The target is a DUF1737 domain-containing protein from Alphaproteobacteria.

Target sequence: MTLYRFLTEDDTQAFCHKVSEAIAKGWTPYGDPQYAFDAARGVMRCGQAVTKEVDTPYSPDMKLGAQ

Starting minibinder: GNVEIDFEVSEDGDLPMSWAEEYKKLKAKSATITFTLENGDELVAEVEDVDPGSKLFMMALAPIMRLFKEWRAKMKLHN

Every structure and outcome here is a computer prediction, not an experimental measurement.

What do Thr34→Val and His78→Lys do to the starting binder? Thr34, on its second strand, only grazes the target's Tyr58, and His78 has no lasting contact. The modelled interface improves, and this variant becomes the incumbent. Val34 rests against Tyr58, while Lys78 stays free. A greasier side chain beside the ring may help, though the mutations are not tested separately.

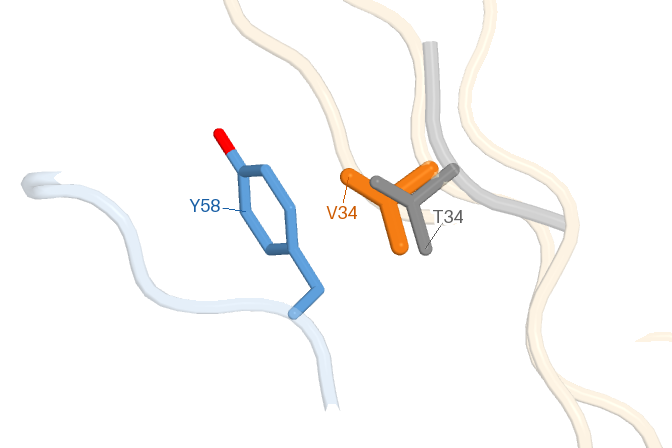
Thr34→Val beside Tyr58, with the old side chain gray, the new one orange and target residues blue. Each close-up shows one of several predicted models, with close polar atoms joined by dashes; some don't hold up in repeat predictions, and the text doesn't count them.

How does the binder take Leu43→Asp with Leu67→Gln? Leu43, on its third strand, touches the target's Thr2, and Leu67, on its second helix, lies against Thr2, Tyr4, Tyr30 and Thr51. The pair is predicted to be very damaging. No reliable bound arrangement emerges. Both mutations make a hydrophobic contact polar, and either could be responsible.

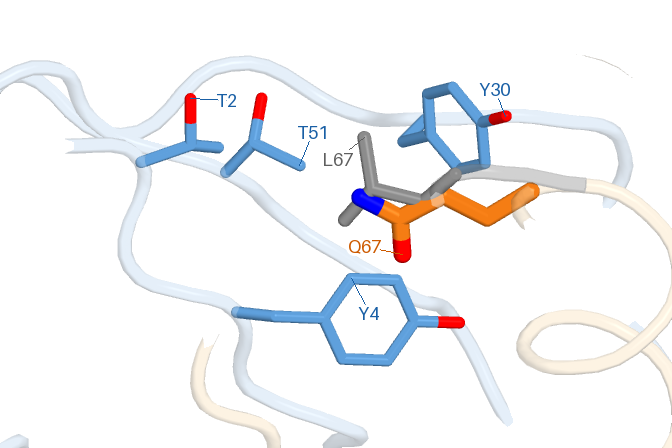
Leu67→Gln with the target's Thr2, Tyr4, Tyr30 and Thr51.

What about Leu56→Lys and Ile64→Thr, both in that helix? Leu56 covers the target's Phe6, Thr8 and Cys46, and Ile64 meets Tyr4. By the model, this variant is far less likely to bind. It has no convincing placement, perhaps because of a buried charge, reduced cover for Tyr4, or both.

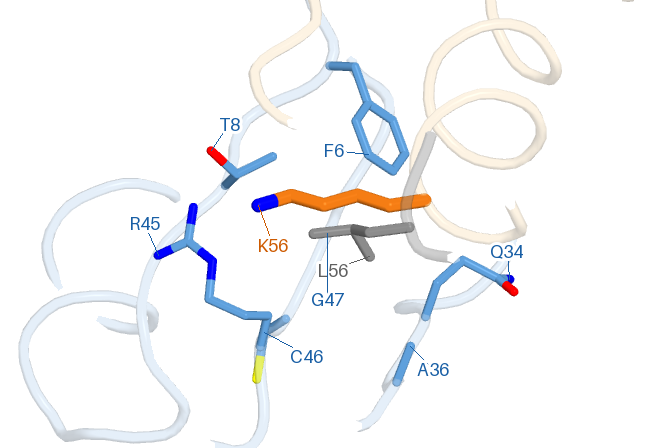
Leu56→Lys laid onto the earlier design's pose, near target residues including Phe6, Thr8 and Cys46.

What happens with Leu67→Phe alone, where the binder meets the target's Thr2, Tyr4, Tyr30 and Thr51? The modelled interaction gets stronger, making this the new incumbent. Phe67 keeps the same partners, including a backbone hydrogen bond with Tyr30. Its broad ring probably fills this tyrosine-lined patch more fully.

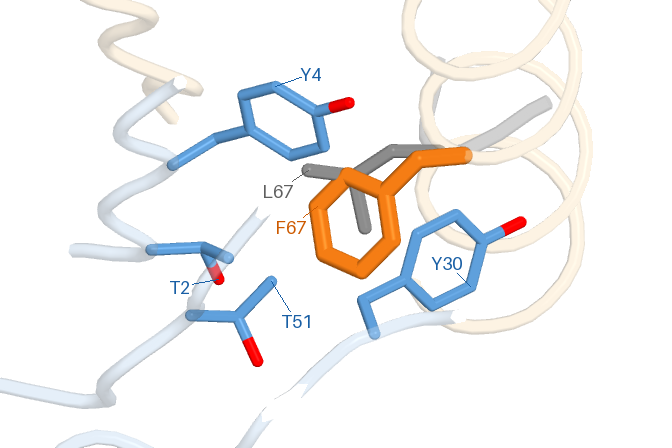
Leu67→Phe with the target's Thr2, Tyr4, Tyr30 and Thr51.

Does the charge reversal Glu42→Lys matter? Binder Glu42 pairs backbone to backbone with the target's Thr2 and hydrogen-bonds to the backbone of Tyr58. The mutation is predicted to be harmless, with no real gain, so the incumbent stays. Lys42 loses the Tyr58 bond but leans on Met1 and Tyr58. The strand pairing survives, and may be what counts.

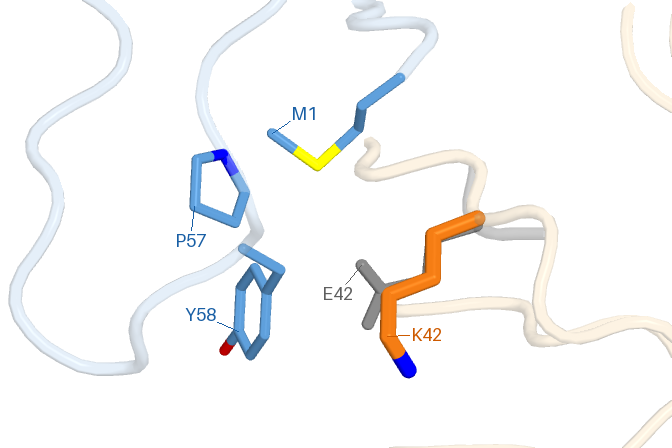
Glu42→Lys near the target's Met1, Pro57 and Tyr58.

What comes of Ser10→Pro, in a binder loop with no steady hold on the target? The prediction is that it is severely harmful. The model cannot place the binder with confidence. Contacts do not explain this, but proline restricts the backbone and may disturb the fold.

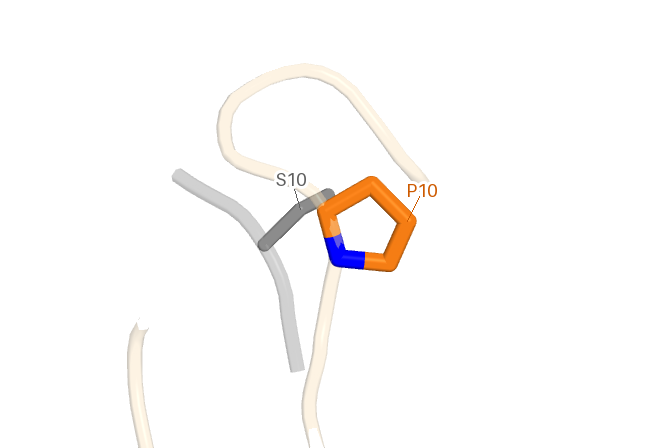
Ser10→Pro, with no target residue close enough to draw.

How do Asp51→Asn and Met59→Ile fare together? The binder's loop residue Asp51 forms a salt bridge with the target's Arg41 while lying near the like-charged Asp38, and helical Met59 touches Gln34. The modelled interface deteriorates sharply. Ile59 reaches Gln34 and Ala36, but Asn51 loses its contacts, and binder Asp49 also lets go of Arg41. Lost charge pairing is a plausible cause, although the branched isoleucine may contribute.

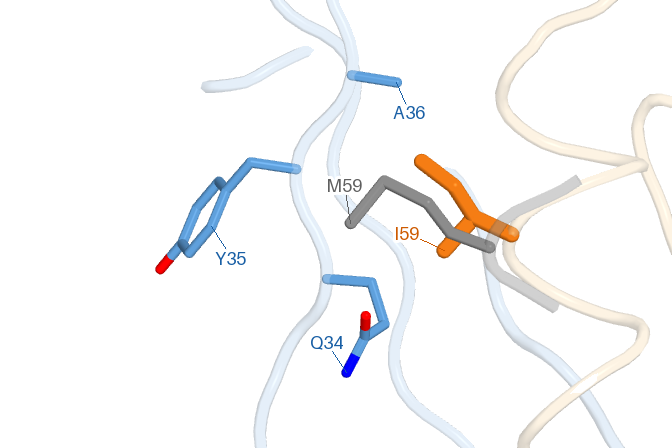
Met59→Ile with the target's Gln34, Tyr35 and Ala36.

And Glu42→Arg, replacing the binder glutamate that bonds to the backbones of the target's Thr2 and Tyr58? This is predicted to be tolerated, leaving the incumbent in place. Arg42 gives up the Tyr58 bond, touches Met1 and still pairs with Thr2. As with lysine, charge seems to matter little here.

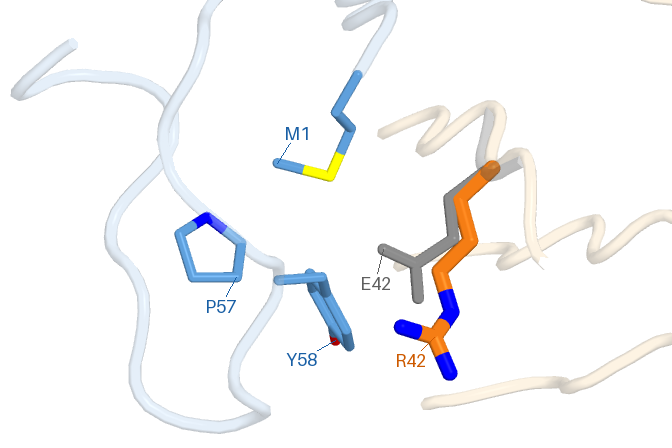
Glu42→Arg near the target's Met1, Pro57 and Tyr58.

What does Ile64→Trp do where the binder's helix rests on the target's Tyr4? The modelled interaction gets weaker. Trp64 still lies against Tyr4 and adds a backbone hydrogen bond with it, but binder Val47 loses contact with the target's Phe6. The bulky ring may upset the fit between helix and strand.

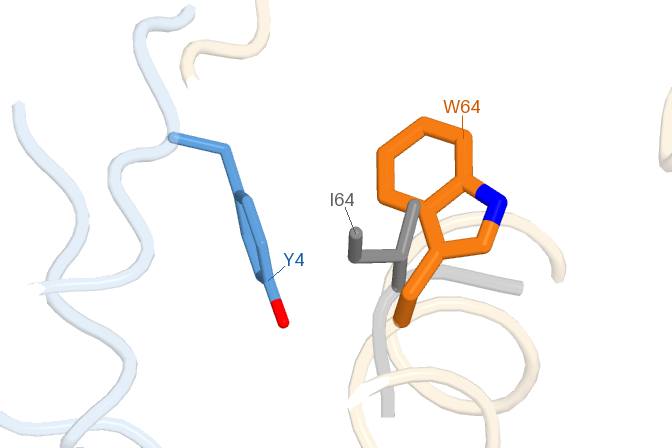
Ile64→Trp beside the target's Tyr4.

Does one extra carbon, in Asp49→Glu, make a difference? This binder loop residue forms salt bridges with the target's Arg41 and Arg45, and backbone hydrogen bonds with Thr8 and Arg45. The variant is much less likely to bind, by the model. Glu49 keeps only the Arg45 salt bridge, and binder Asp51 loses Arg41 too. Since the charge is unchanged, the loop apparently depends on aspartate's geometry.

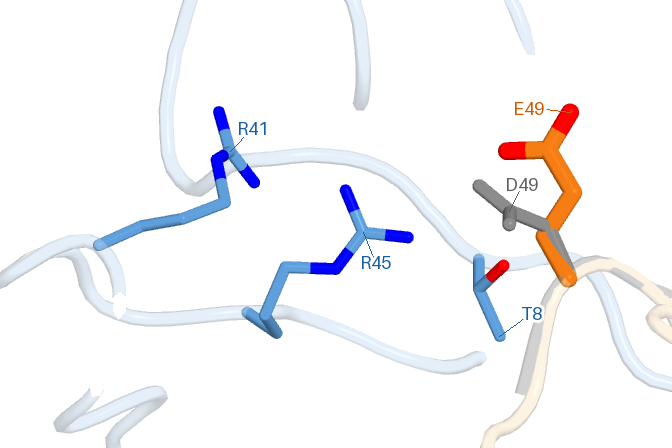
Asp49→Glu with the target's Thr8, Arg41 and Arg45.

What follows from Pro63→Asp in the binder's second helix? The proline only brushes the target's Tyr4, Tyr30 and Gln34. The mutation is predicted to be advantageous and joins the incumbent. Asp63 hydrogen-bonds to Tyr4 and sits against Tyr30. A carboxylate suits a tyrosine hydroxyl, and removing proline may also steady the helix.

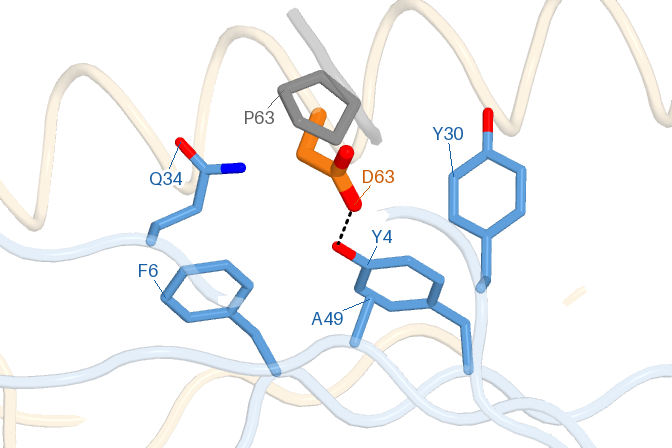
Pro63→Asp among the target's Tyr4, Phe6, Tyr30, Gln34 and Ala49.

How about Asp6→Glu on the binder's first strand, where the aspartate makes no regular target contact? The model predicts a harmful effect. Glu6 touches and hydrogen-bonds to the target's Tyr58, while binder Val44 loses contact with Leu3. The new reach may come at the expense of the neighboring strand's fit.

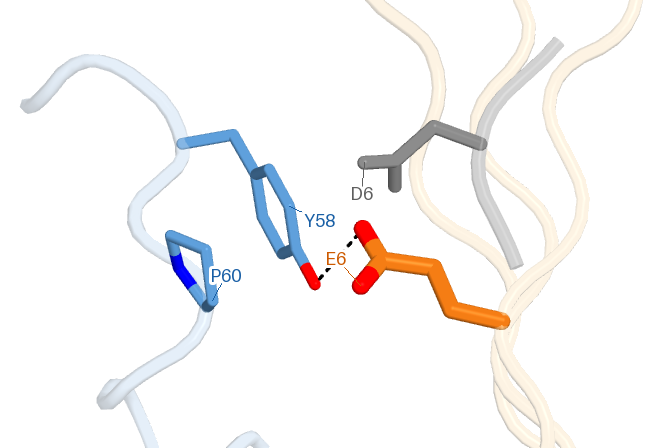
Asp6→Glu near the target's Tyr58 and Pro60, with the old binder laid onto the new pose.

What is the effect of Glu46→Asp? Binder Glu46 pairs with the backbones of the target's Tyr4 and Phe6, forms a salt bridge with Arg5 and touches Leu64. The modelled interface deteriorates. Asp46 retains all of these, so the contacts offer little explanation, though aspartate is generally less comfortable in a strand.

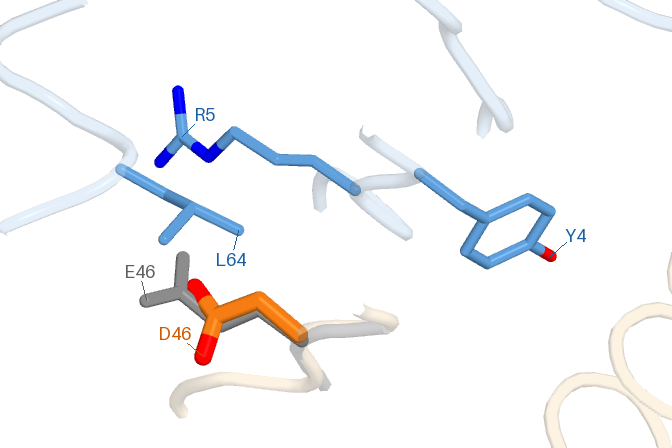
Glu46→Asp with the target's Tyr4, Arg5 and Leu64.

What happens when Leu43→Asn replaces the binder leucine lying against the target's Thr2? The predicted interaction weakens. Asn43 hardly reaches Thr2, and binder Asp63, Phe67 and Glu70 each lose a contact with Tyr30. Leucine may support the helix as well as touching the target, which would also fit the earlier variant containing Asp43.

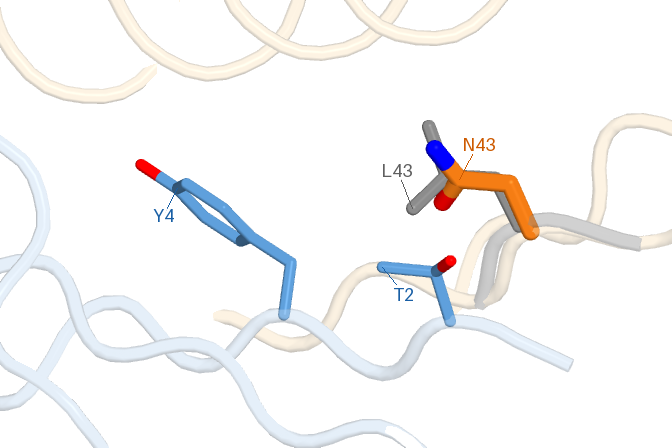
Leu43→Asn near the target's Thr2 and Tyr4.

How does Glu48→Trp play out at the end of the same strand? Binder Glu48 has a salt bridge with the target's Arg5 and a backbone hydrogen bond with Thr8. Predicted binding becomes far weaker. Trp48 keeps the Thr8 bond but forfeits the salt bridge, and binder Asp51 parts from Arg41. Lost charge and added bulk probably unsettle this polar region.

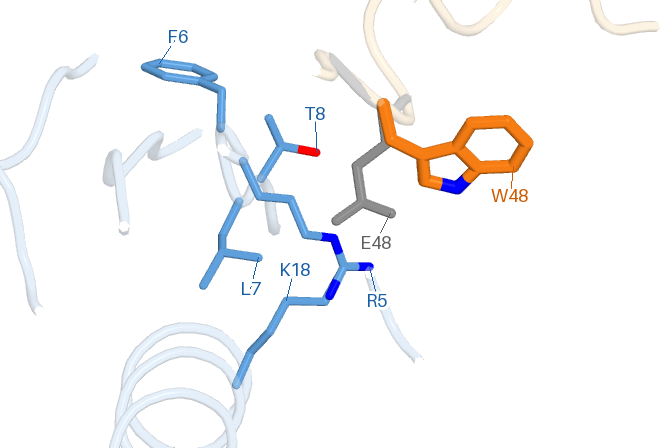
Glu48→Trp near target residues including Arg5, Phe6 and Thr8.

What does Val47→Phe bring, given that the binder's valine only skims the target's Phe6? By the model, the variant is less likely to bind. Phe47 lies against both Tyr4 and Phe6, so lost contact is not the explanation. The ring may crowd a space that the helix also uses.

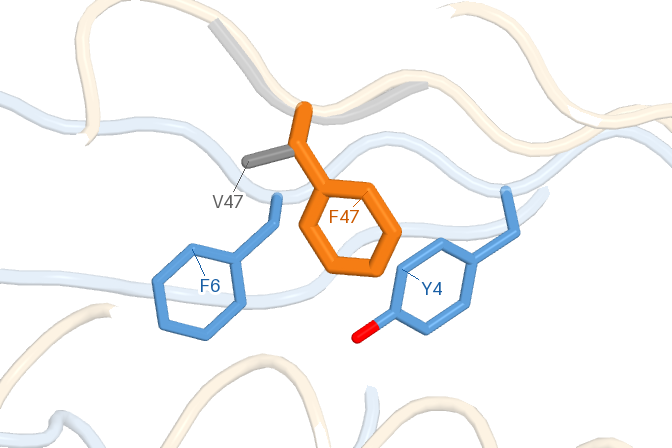
Val47→Phe with the target's Tyr4 and Phe6.

Where does Asp63→Glu lead? Binder Asp63 hydrogen-bonds to the target's Tyr4 and touches Tyr30. The modelled interface deteriorates badly. Glu63 leaves both tyrosines for Gln34, and binder Asp49 and Asp51 lose their salt bridges to Arg41. The longer side chain seems to overshoot the spot that aspartate fits.

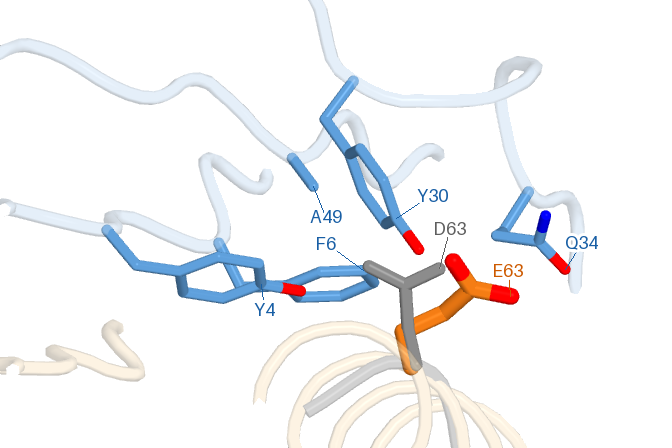
Asp63→Glu among the target's Tyr4, Phe6, Tyr30, Gln34 and Ala49.

What results from Phe67→Ala, where the binder's ring meets the target's Thr2, Tyr4, Tyr30 and Thr51? It is predicted to be highly damaging. Ala67 still touches the tyrosines but cannot reach the threonines. With phenylalanine ahead of leucine and alanine far behind, filling this patch appears important.

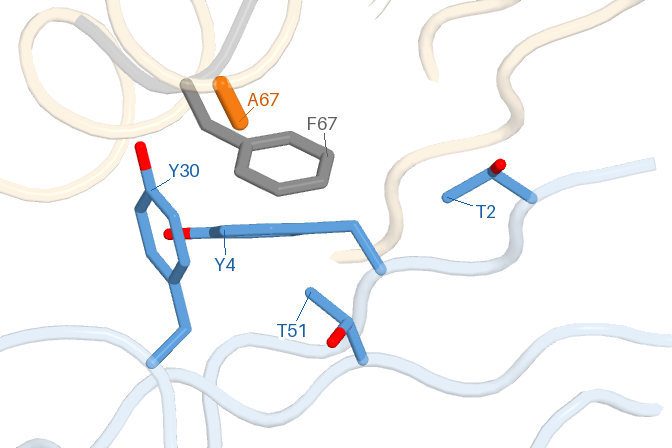
Phe67→Ala with the target's Thr2, Tyr4, Tyr30 and Thr51.

The best design overall carries Thr34→Val, Pro63→Asp, Leu67→Phe and His78→Lys. Its modelled interface is confident and much improved over the start.

Final minibinder: GNVEIDFEVSEDGDLPMSWAEEYKKLKAKSATIVFTLENGDELVAEVEDVDPGSKLFMMALADIMRFFKEWRAKMKLKN

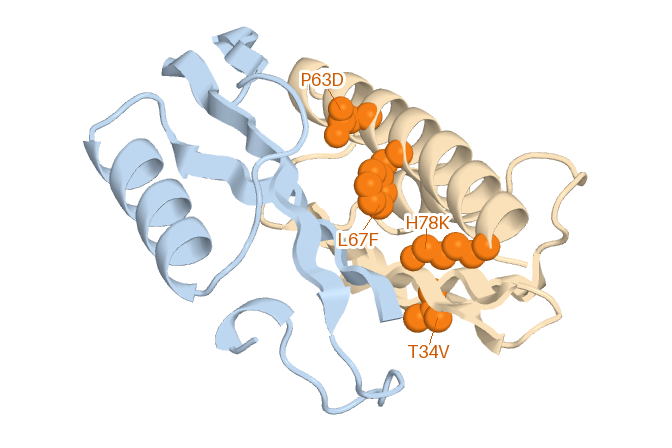
The final complex, with the target pale blue, the binder pale orange and side chains that differ from the start as orange spheres.

The predictions favor a binder whose strand pairs with the target's Thr2, Tyr4 and Phe6 through binder positions 42, 44 and 46. Position 42 accepts either charge, while 43 prefers leucine, 46 glutamate and 47 the compact valine. Acidic side chains should face the target's arginines: Glu46 and Glu48 toward Arg5, Asp49 toward Arg41 and Arg45, and Asp51 toward Arg41.

On the binder's helix, the model favors a large hydrophobic ring at 67, a short aspartate at 63 for the target's Tyr4, and isoleucine over tryptophan at 64. Leu56 against the target's Phe6 and Val34 against its Tyr58 also look worth keeping, though, like Asp51, they are only tested in paired mutations.

The predictions argue against proline at binder position 10, bulky rings at 47, 48 or 64, and swapping aspartate and glutamate at 6, 46, 49 or 63. Against this target, side-chain length appears to matter even when the charge is kept, and an added contact does not guarantee a better design.